The target is an NAD(P)-dependent oxidoreductase from Pseudomonadota, possibly just one domain of it: MRTIVFLGTGASTYIDVEAAERLGIRVRTVRGYGDRTIAEHAFALILASACHIAKMDRELRRGIWETPVGMELAGKRLGVIGTGGTGREVVKIAAAFGMEVVTWSRSAPPEDLPGTRVSLEELLATSDFVPLHLALNDATRGMLGRSQLEQMRPGAMLINVARAALVDEAALIDRLKSGHIAHAALDVFGQEPLPAGHPLTLLDNVTLTSHAAFKTREAMARLLSDGFDLLREDLRAVSRQST

The starting binder was a nanobody (VHH) of 126 residues: QVQLQESGGGLVQAGGSLRLSCAASGGDVEIQQMAWFRQAPGKAREFAAGINWLDDSTDYEDSVKGRFTISRDNAKNTMYLQMNSLKPEDTAVYYCAAFVIEEDKATGELVVYVYWGKGTQVTVSS

Here is the predicted structure of the unmutated complex.
């Protein structure tokens, strides 16, 4: 009996495909099923941070009534790091909010992508919001270290729905404590589950979600539908070979 | 690990009916979708009918639409296939399949696993 395995993005990064096929396991890659879901979660975090939603929700449950000053997205600069499938969806949403979009990517972005491609240094120095949408590899690990975080415009916000290891966490915590980075919105962490008492949970200028950016009914339905299609294609191909 | 046990196959005359069952057991995994596939002698395994385990939405291959009805019993973790107006072309081994989405602990990526039953023979005589 064969088990057919369908993987998310980057199957070759996480599984030895040749070893799996020698064992009779079919490994297929499904791409893009979560792109819109993750992009929407990134904007949920941006809006929650800009409007202090998580802070007010915590405070109201404790009987504290305060009305902090929020920030409109319109006219603000969004510096999108990474222009793959998720980053492209983020750029599209940003246009609808009337944001000014700049992007950075290692490879040239799709020709029809709105926004202006700039250097990483210019992106960091000029952006009000900096969402991360990069795959983790040896070239991107720690790419936002202490030096890069210090280059961020004073009062900027960092949004990470990609991989925790893209950012130097200790340096990020230092910049949040000083107020140089006004806010961080994080869905991913170096240790998951996030330990009780973790320094990030003690900061008032963070918004935290529990690695949920990929997880919607719609993303899971697309993953299943695409997996079904791949399975049916594979079964038809076996029939042609057998005859 | 999910285990699937089909039952209800057999021999029936054309125009007759059969009801297949697939009981799912084992593991802590949450099934997302189940389906029936069938394999006629000398042919590839093909999709027949599927049911979403969350919202009960169904899908049917055109050749069985209107004759086959897929359903489930949540309490028993069991899927059914009611096969009516059977034709000799429906003769096949019928396989239950369960689709499970799991999070890969090493990467955090979603993975779809397909688990198969051993199959049950349906033979429709003319």
């Amino acid at each position: 009996m064969r088990t057919i395995v369908f993987l998310g993005t980057g199957a070759s990064t996480y599984i030895d495909v040749e070893a799996a096929e020698r064992l009779g396991i079919r490994v297929r890659t499904v791409r893009g099923y979560g792109d819109r879901t993750i992009a929407e979660h990134a904007f949920a975090l941006i809006l929650a941070s800009a409007c202090h939603i998580a802070k007010m929700d915590r405070e109201l449950r404790r009987g504290i009534w305060e009305t902090p000053v929020g920030m409109e997205l319109a006219g603000k600069r969004l510096g999108v790091i990474g222009t793959g499938g998720t980053g492209r969806e983020v750029v599209k949403i940003a246009a609808a909010f009337g944001m000014e979009v700049v992007t950075w990517s290692r490879s040239a972005p799709p020709e029809d992508l709105p926004g202006t491609r700039v250097s990483l240094e210019e992106l960091l120095a000029t952006s009000d919001f900096v969402p991360l949408h990069l795959a983790l590899n040896d070239a991107t690990r720690g790419m936002l270290g202490r030096s890069q975080l210090e280059q961020m415009r004073p009062g900027a916000m960092l949004i990470n729905v990609a991989r925790a290891a893209l950012v130097d966490e200790a340096a990020l915590i230092d910049r949040l404590k000083s107020g140089h980075i006004a806010h961080a919105a994080l869905d991913v962490f170096g240790q998951e589950p996030l330990p009780a008492g973790h320094p990030l949970t003690l900061l008032d200028n963070v918004t935290l979600t529990s690695h949920a950016a990929f997880k919607t009914r719609e993303a899971m339905a697309r993953l299943l539908s695409d997996g079904f299609d791949l399975l049916r294609e594979d079964l038809r191909a076996v029939s042609r070979q057998s005859t | 690990q999910v285990q699937l046990q089909e039952s209800g196959g057999g021999l029936v005359q054309a125009g007759g009916s059969l009801r297949l069952s697939c009981a799912a057991s084992g593991g802590d995994v949450e099934i997302q979708q189940m389906a029936w596939f069938r394999q006629a002698p000398g042919k590839a395994r093909e999709f027949a009918a599927g049911i979403n385990w969350l919202d009960d939405s169904t899908d049917y291959e055109d050749s069985v639409k209107g004759r086959f009805t897929i359903s489930r019993d949540n309490a028993k973790n069991t899927m059914y296939l009611q096969m009516n107006s059977l034709k000799p072309e429906d003769t096949a081994v019928y396989y239950c399949a369960a689709f499970v989405i799991e999070e890969d602990k090493a990467t955090g990526e979603l993975v779809v696993y397909v688990y198969w039953g051993k199959g049950t023979q349906v033979t429709v005589s003319s």

The site combined the target's N-terminal strand, a hydrophobic face of its C-terminal helix, and nearby loops. The nanobody's third binding loop, CDR3, lay alongside the strand and paired with it through the backbones of Leu110, Val112 and Val114. Binder Phe37, Phe47, Phe99 and Ile101 covered the helix from target Met220 to Leu235, while binder Glu61 formed a salt bridge with target Arg232.

All the structures and binding effects described here were computed, and none was measured. Residues are numbered sequentially along each chain, not by an antibody scheme. Each step mutated the best design so far, called the template.

The first step changed Glu109 to His in CDR3, and the predicted change in binding was negligible. The glutamate had touched target Thr9, hydrogen-bonded to its backbone and formed a salt bridge with target Arg163. Histidine gave these up and rested against target Tyr14. Either the new ring contact compensated, or the polar contacts were worth little, as often happens where water competes for them. The template kept Glu109.

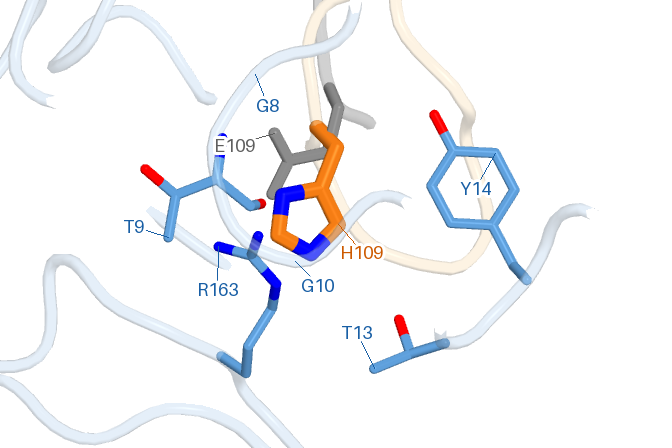
Glu109 to His beside target Thr9, Tyr14 and Arg163, with the old side chain gray, the new one orange and target residues blue. In every panel, a dashed line is a polar contact in that particular model; the text goes by what most predictions agree on, which may be fewer bonds.

Next came Phe99 to Asn, near the start of CDR3, and binding-wise the variant was predicted to be severely impaired. The phenyl ring had lain against Phe228 and Leu231 of the target helix. With asparagine, the binder could not be placed reliably, so there were no new contacts to read. A small polar amide is probably a poor cover for such an oily surface. Phe99 stayed.

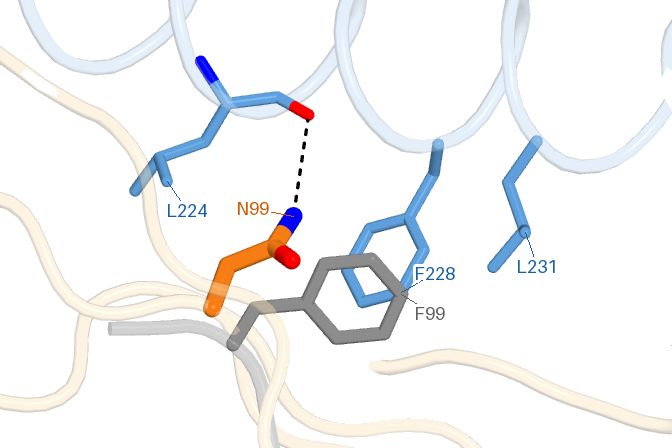
Phe99 to Asn, with target Leu224, Phe228 and Leu231.

Per the model, Gly108 to Arg in CDR3 probably enhanced recognition of the target. Glycine had made no lasting contact, whereas arginine reached target Glu192 to form a salt bridge and leaned on target His211. A long, positive side chain seems to suit this acidic spot. There were trades elsewhere: binder Val112 gained contact with target Leu224, for example, while binder Glu109 lost its bridge to target Arg163. The Arg108 variant became the template.

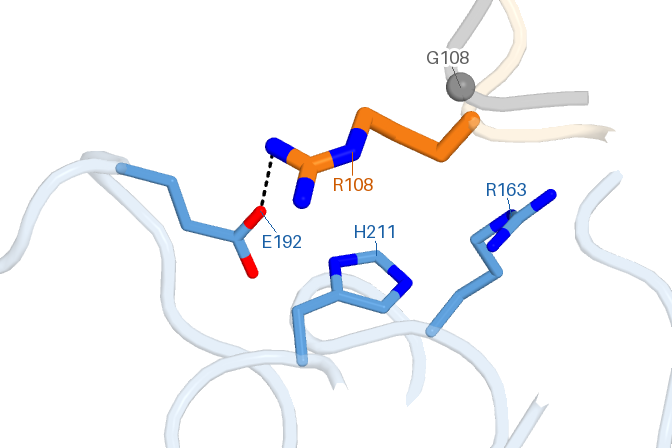
Gly108 to Arg, with target Arg163, Glu192 and His211.

With Leu110 to Pro and Tyr113 to Arg both in place in CDR3, predicted binding fell. Proline preserved leucine's contacts with target Tyr33, Phe214 and Leu223, but lost Met220 and the backbone hydrogen bond to Tyr33. Tyrosine had rested on target Val5, while arginine only grazed the strand from Thr3 to Val5. Looser packing at either position could have been responsible, and this step could not separate them. The pair was discarded.

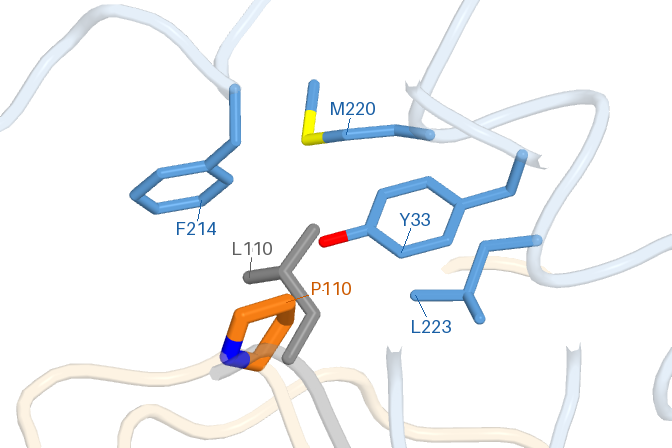
Leu110 to Pro, with target Tyr33, Phe214, Met220 and Leu223.

For Gln33 to Met, in the binder's CDR1, the computed effect on binding was essentially nil. Glutamine had touched target Leu224, and methionine touched target Phe228 instead. Exchanging one helix contact for another apparently brought no net gain, and the template stayed as it was.

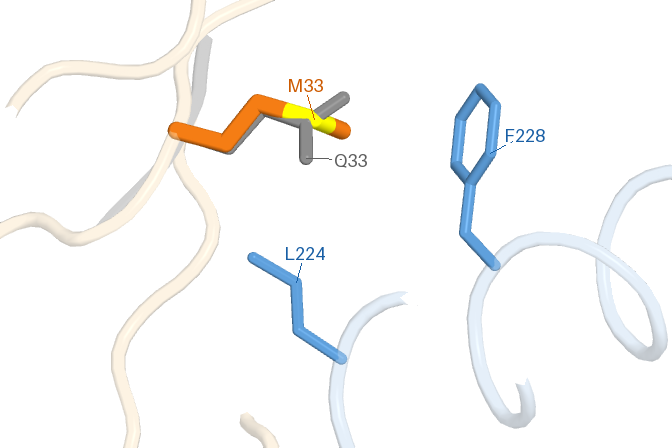
Gln33 to Met, with target Leu224 and Phe228.

The following step combined Glu103 to Leu with Leu110 to Pro in CDR3, and the variant's predicted binding was improved. Glutamate had lain against target Phe214, and leucine kept that contact while adding His211. Proline retained only Phe214 from the broader set of target residues that Leu110 had touched. Nearby, binder Ile101 gained target Leu223 and Leu224, and binder Arg108 swapped its packing against target His211 for a backbone hydrogen bond.

Replacing a charge with a hydrocarbon beside an aromatic ring is a plausible source of the gain. However, neither mutation was tested alone, so the credit belongs to the pair. Both entered the template.

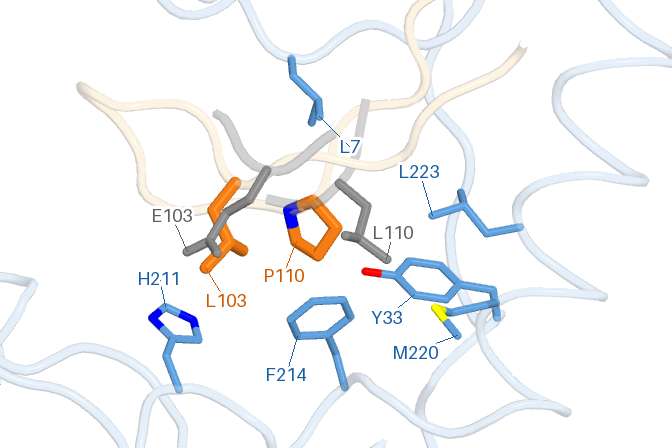
Glu103 to Leu and Leu110 to Pro, with target Tyr33, His211, Phe214, Met220 and Leu223.

According to the model, Thr107 to Trp in CDR3 probably impaired recognition of the target, and by a wide margin. Threonine had only brushed target Arg163, and tryptophan found no stable partner. The whole binder shifted, with its Arg108 losing the links to target Glu192 and His211, and its Phe47 losing target Arg232. The bulky indole may not have fitted the loop's bound arrangement, a reminder that a residue with little contact is not necessarily free to change. Thr107 was retained.

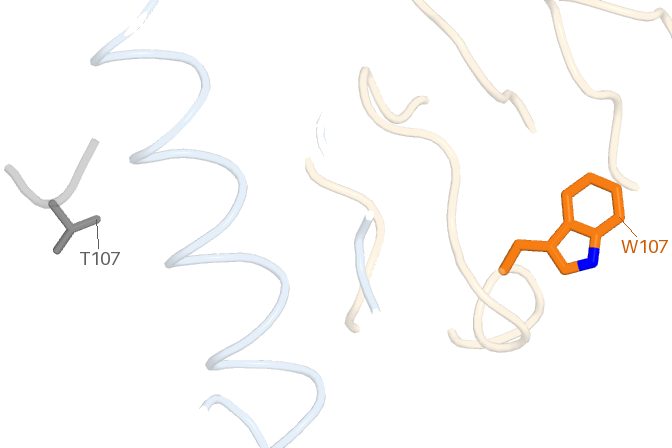
Thr107 to Trp, with the old binder laid onto the new pose and no target residue near enough to draw.

With Tyr113 to Lys in place in CDR3, predicted binding stayed level. In this template the tyrosine touched target Ile15, while lysine made no persistent contact. Elsewhere, binder Glu61 lost its salt bridge to target Arg232, but binder Ala44 and Arg108 gained hydrogen bonds to target Ser239 and Phe189, respectively. The ring appeared dispensable here, although the mutation offered no advantage and was not kept.

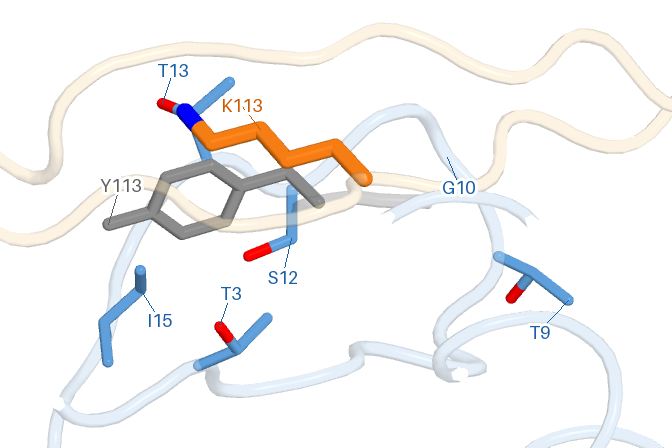
Tyr113 to Lys, with target residues including Thr3, Thr13 and Ile15.

For Ile101 to Leu together with Leu103 to Tyr, both in CDR3, the predicted change in binding was a large decrease. Isoleucine had spanned target Met220, Leu223 and Leu224, but leucine reached only Met220. Tyrosine hydrogen-bonded to target Glu192 and His211 and gave up Phe214, while binder Arg108 lost its own bonds to Glu192 and His211. The tyrosine may therefore have displaced a neighbour from its partners just as coverage of the helix thinned. The blame could not be divided, and both mutations were dropped.

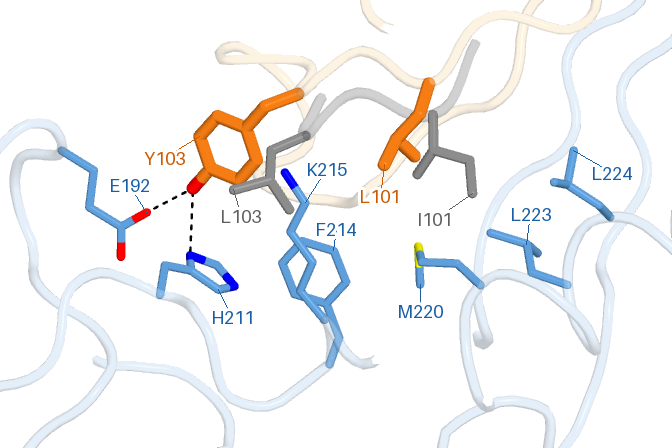
Ile101 to Leu and Leu103 to Tyr, with target Glu192, His211, Phe214, Met220, Leu223 and Leu224.

Binding-wise, the variant with Asp59 to Asn in CDR2 and Tyr115 to Asp in CDR3 was predicted to be about unchanged. Asp59 had formed a salt bridge with target Arg232, whereas neutral asparagine only skimmed that residue and Phe228. Tyr115 had lacked a steady partner, and aspartate there paired with target Arg2, as did binder Glu102. Charge pairing gained in one place may have offset that lost in another. Neither mutation was carried forward.

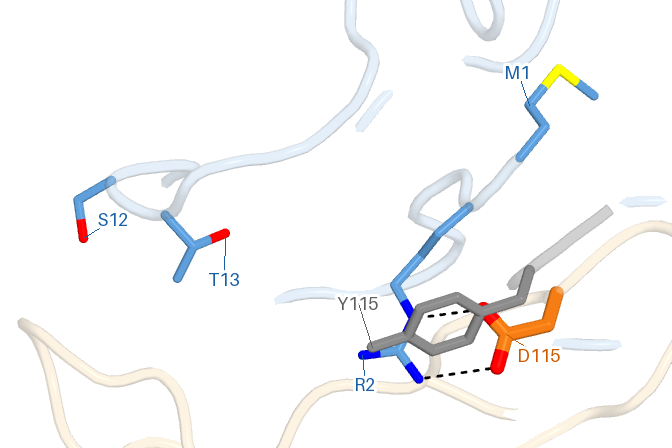
Tyr115 to Asp, with target Met1, Arg2, Ser12 and Thr13.

Gln33 to Met was then tried on the template carrying Leu103 and Pro110, and per the model it probably enhanced recognition. Here glutamine made only glancing contact with target Leu224 and Phe228, while the flexible, nonpolar methionine settled against both. Target Leu224 also gained binder Phe99 as a neighbour and lost binder Gln32 and Ile101. Earlier, this mutation had merely exchanged contacts, which suggests that its value depended on how the rest of the binder sat. Met33 joined the template.

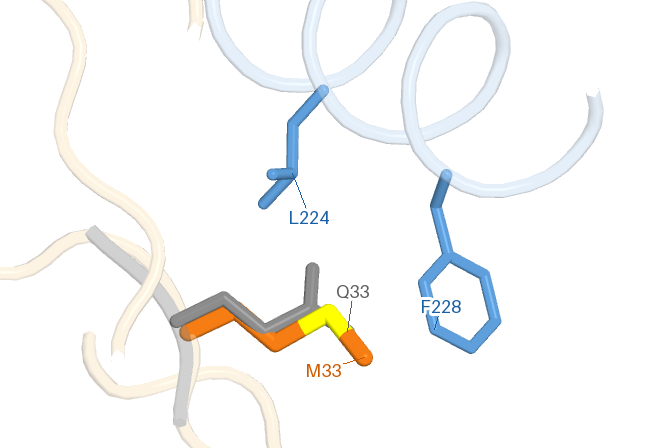
Gln33 to Met, shown against target Leu224 and Phe228.

With Asp55 to Leu and Thr58 to Ile in CDR2, modelled binding held steady. Neither original residue had engaged the target consistently. Leucine reached target Ala221, isoleucine found no partner, and other helix contacts were reshuffled. Extra hydrophobicity at the rim of the site seemed to buy little, so the template was left alone.

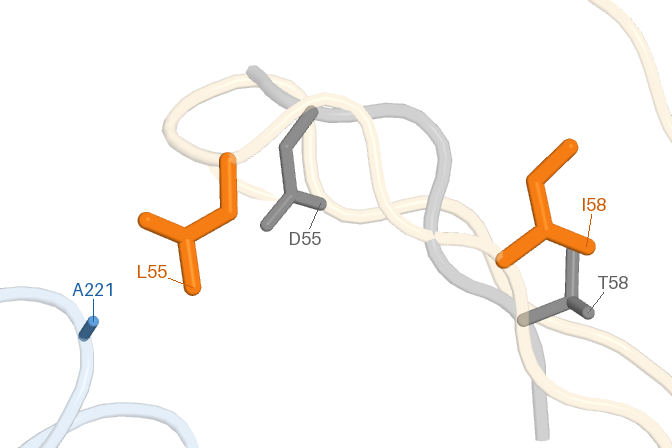
Asp55 to Leu and Thr58 to Ile, with target Ala221.

The computed effect of Phe99 to Ile in CDR3 was a large drop in binding. Phenylalanine had touched target Leu224, Phe228 and Leu231, and isoleucine no longer reached Leu231. Taken with the asparagine result, this suggests that being hydrophobic was not enough, and that the ring's reach and flat shape mattered too. Phe99 again stayed.

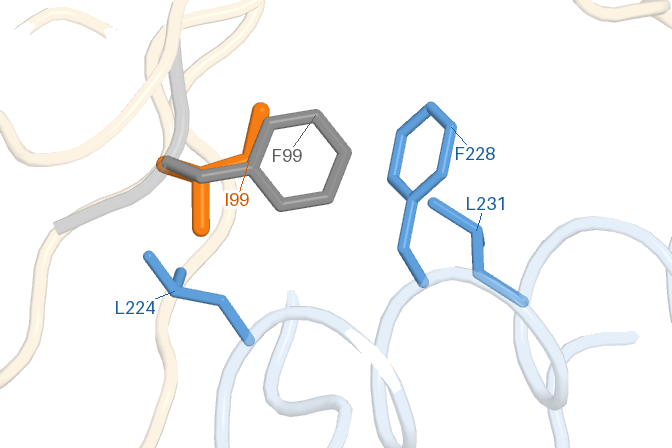
Phe99 to Ile, with target Leu224, Phe228 and Leu231.

In terms of binding, the Pro110 to Thr variant was predicted to be impaired. Both residues at this CDR3 position contacted target Phe214, and threonine even added a hydrogen bond to target Tyr33, so the local contacts did not explain the result. Proline's rigid ring may have helped shape this template's loop, since binder Lys105 and Thr107 lost touch with target Tyr14 and Gly10, respectively. Pro110 was kept.

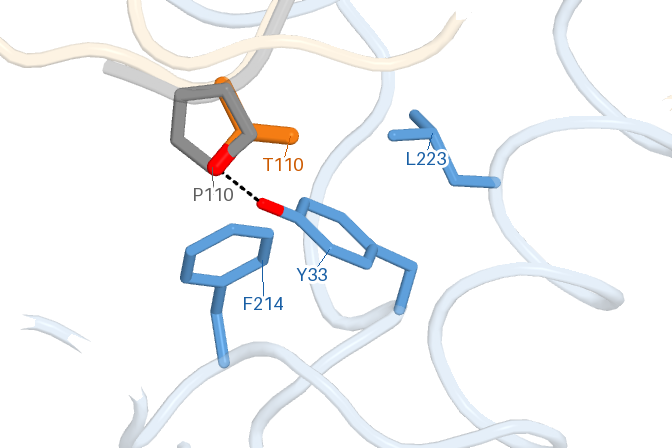
Pro110 to Thr, with target Tyr33, Phe214 and Leu223.

The best design overall carried Gln33 to Met, Glu103 to Leu, Gly108 to Arg and Leu110 to Pro. Its interface was modelled with confidence, and it was predicted to bind far better than the starting nanobody.

Its sequence was: QVQLQESGGGLVQAGGSLRLSCAASGGDVEIQMMAWFRQAPGKAREFAAGINWLDDSTDYEDSVKGRFTISRDNAKNTMYLQMNSLKPEDTAVYYCAAFVIELDKATREPVVYVYWGKGTQVTVSS

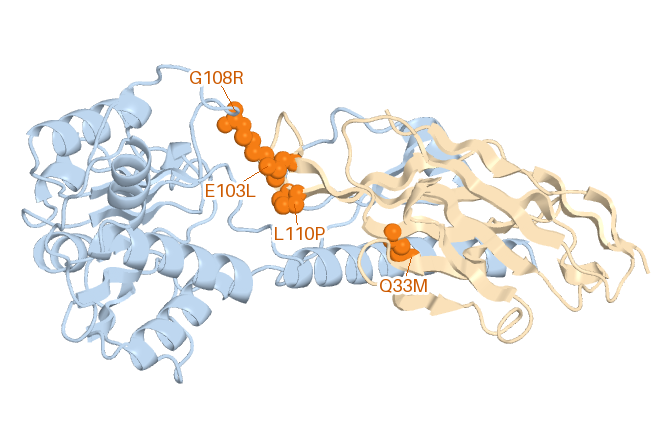
The whole final complex, with the target pale blue, the binder pale orange and the side chains that differ from the start as orange spheres.

Against this target, the predictions favor a binder that covers the helix around Leu224, Phe228 and Leu231 with well-fitted nonpolar side chains. The clearest preferences were phenylalanine at binder position 99 and, once Leu103 and Pro110 were present, methionine at 33. Binder Phe37, Phe47 and Ile101 extended that cover, with acidic Asp59 and Glu61 facing target Arg232. Binder Val112 and Val114 paired with the target's N-terminal strand through their backbones, although their partners shifted by one residue between the starting and final models. Toward the target's loops, the predictions favor arginine at binder position 108 near target Glu192, and leucine at 103 together with proline at 110 against target Phe214.

They disfavor smaller side chains at binder position 99, tryptophan at 107, threonine in place of Pro110, and the combinations of Leu101 with Tyr103 and Pro110 with Arg113. A new hydrogen bond or a more hydrophobic rim was no guarantee of better predicted binding, so each added contact is best weighed against what its neighbours lose.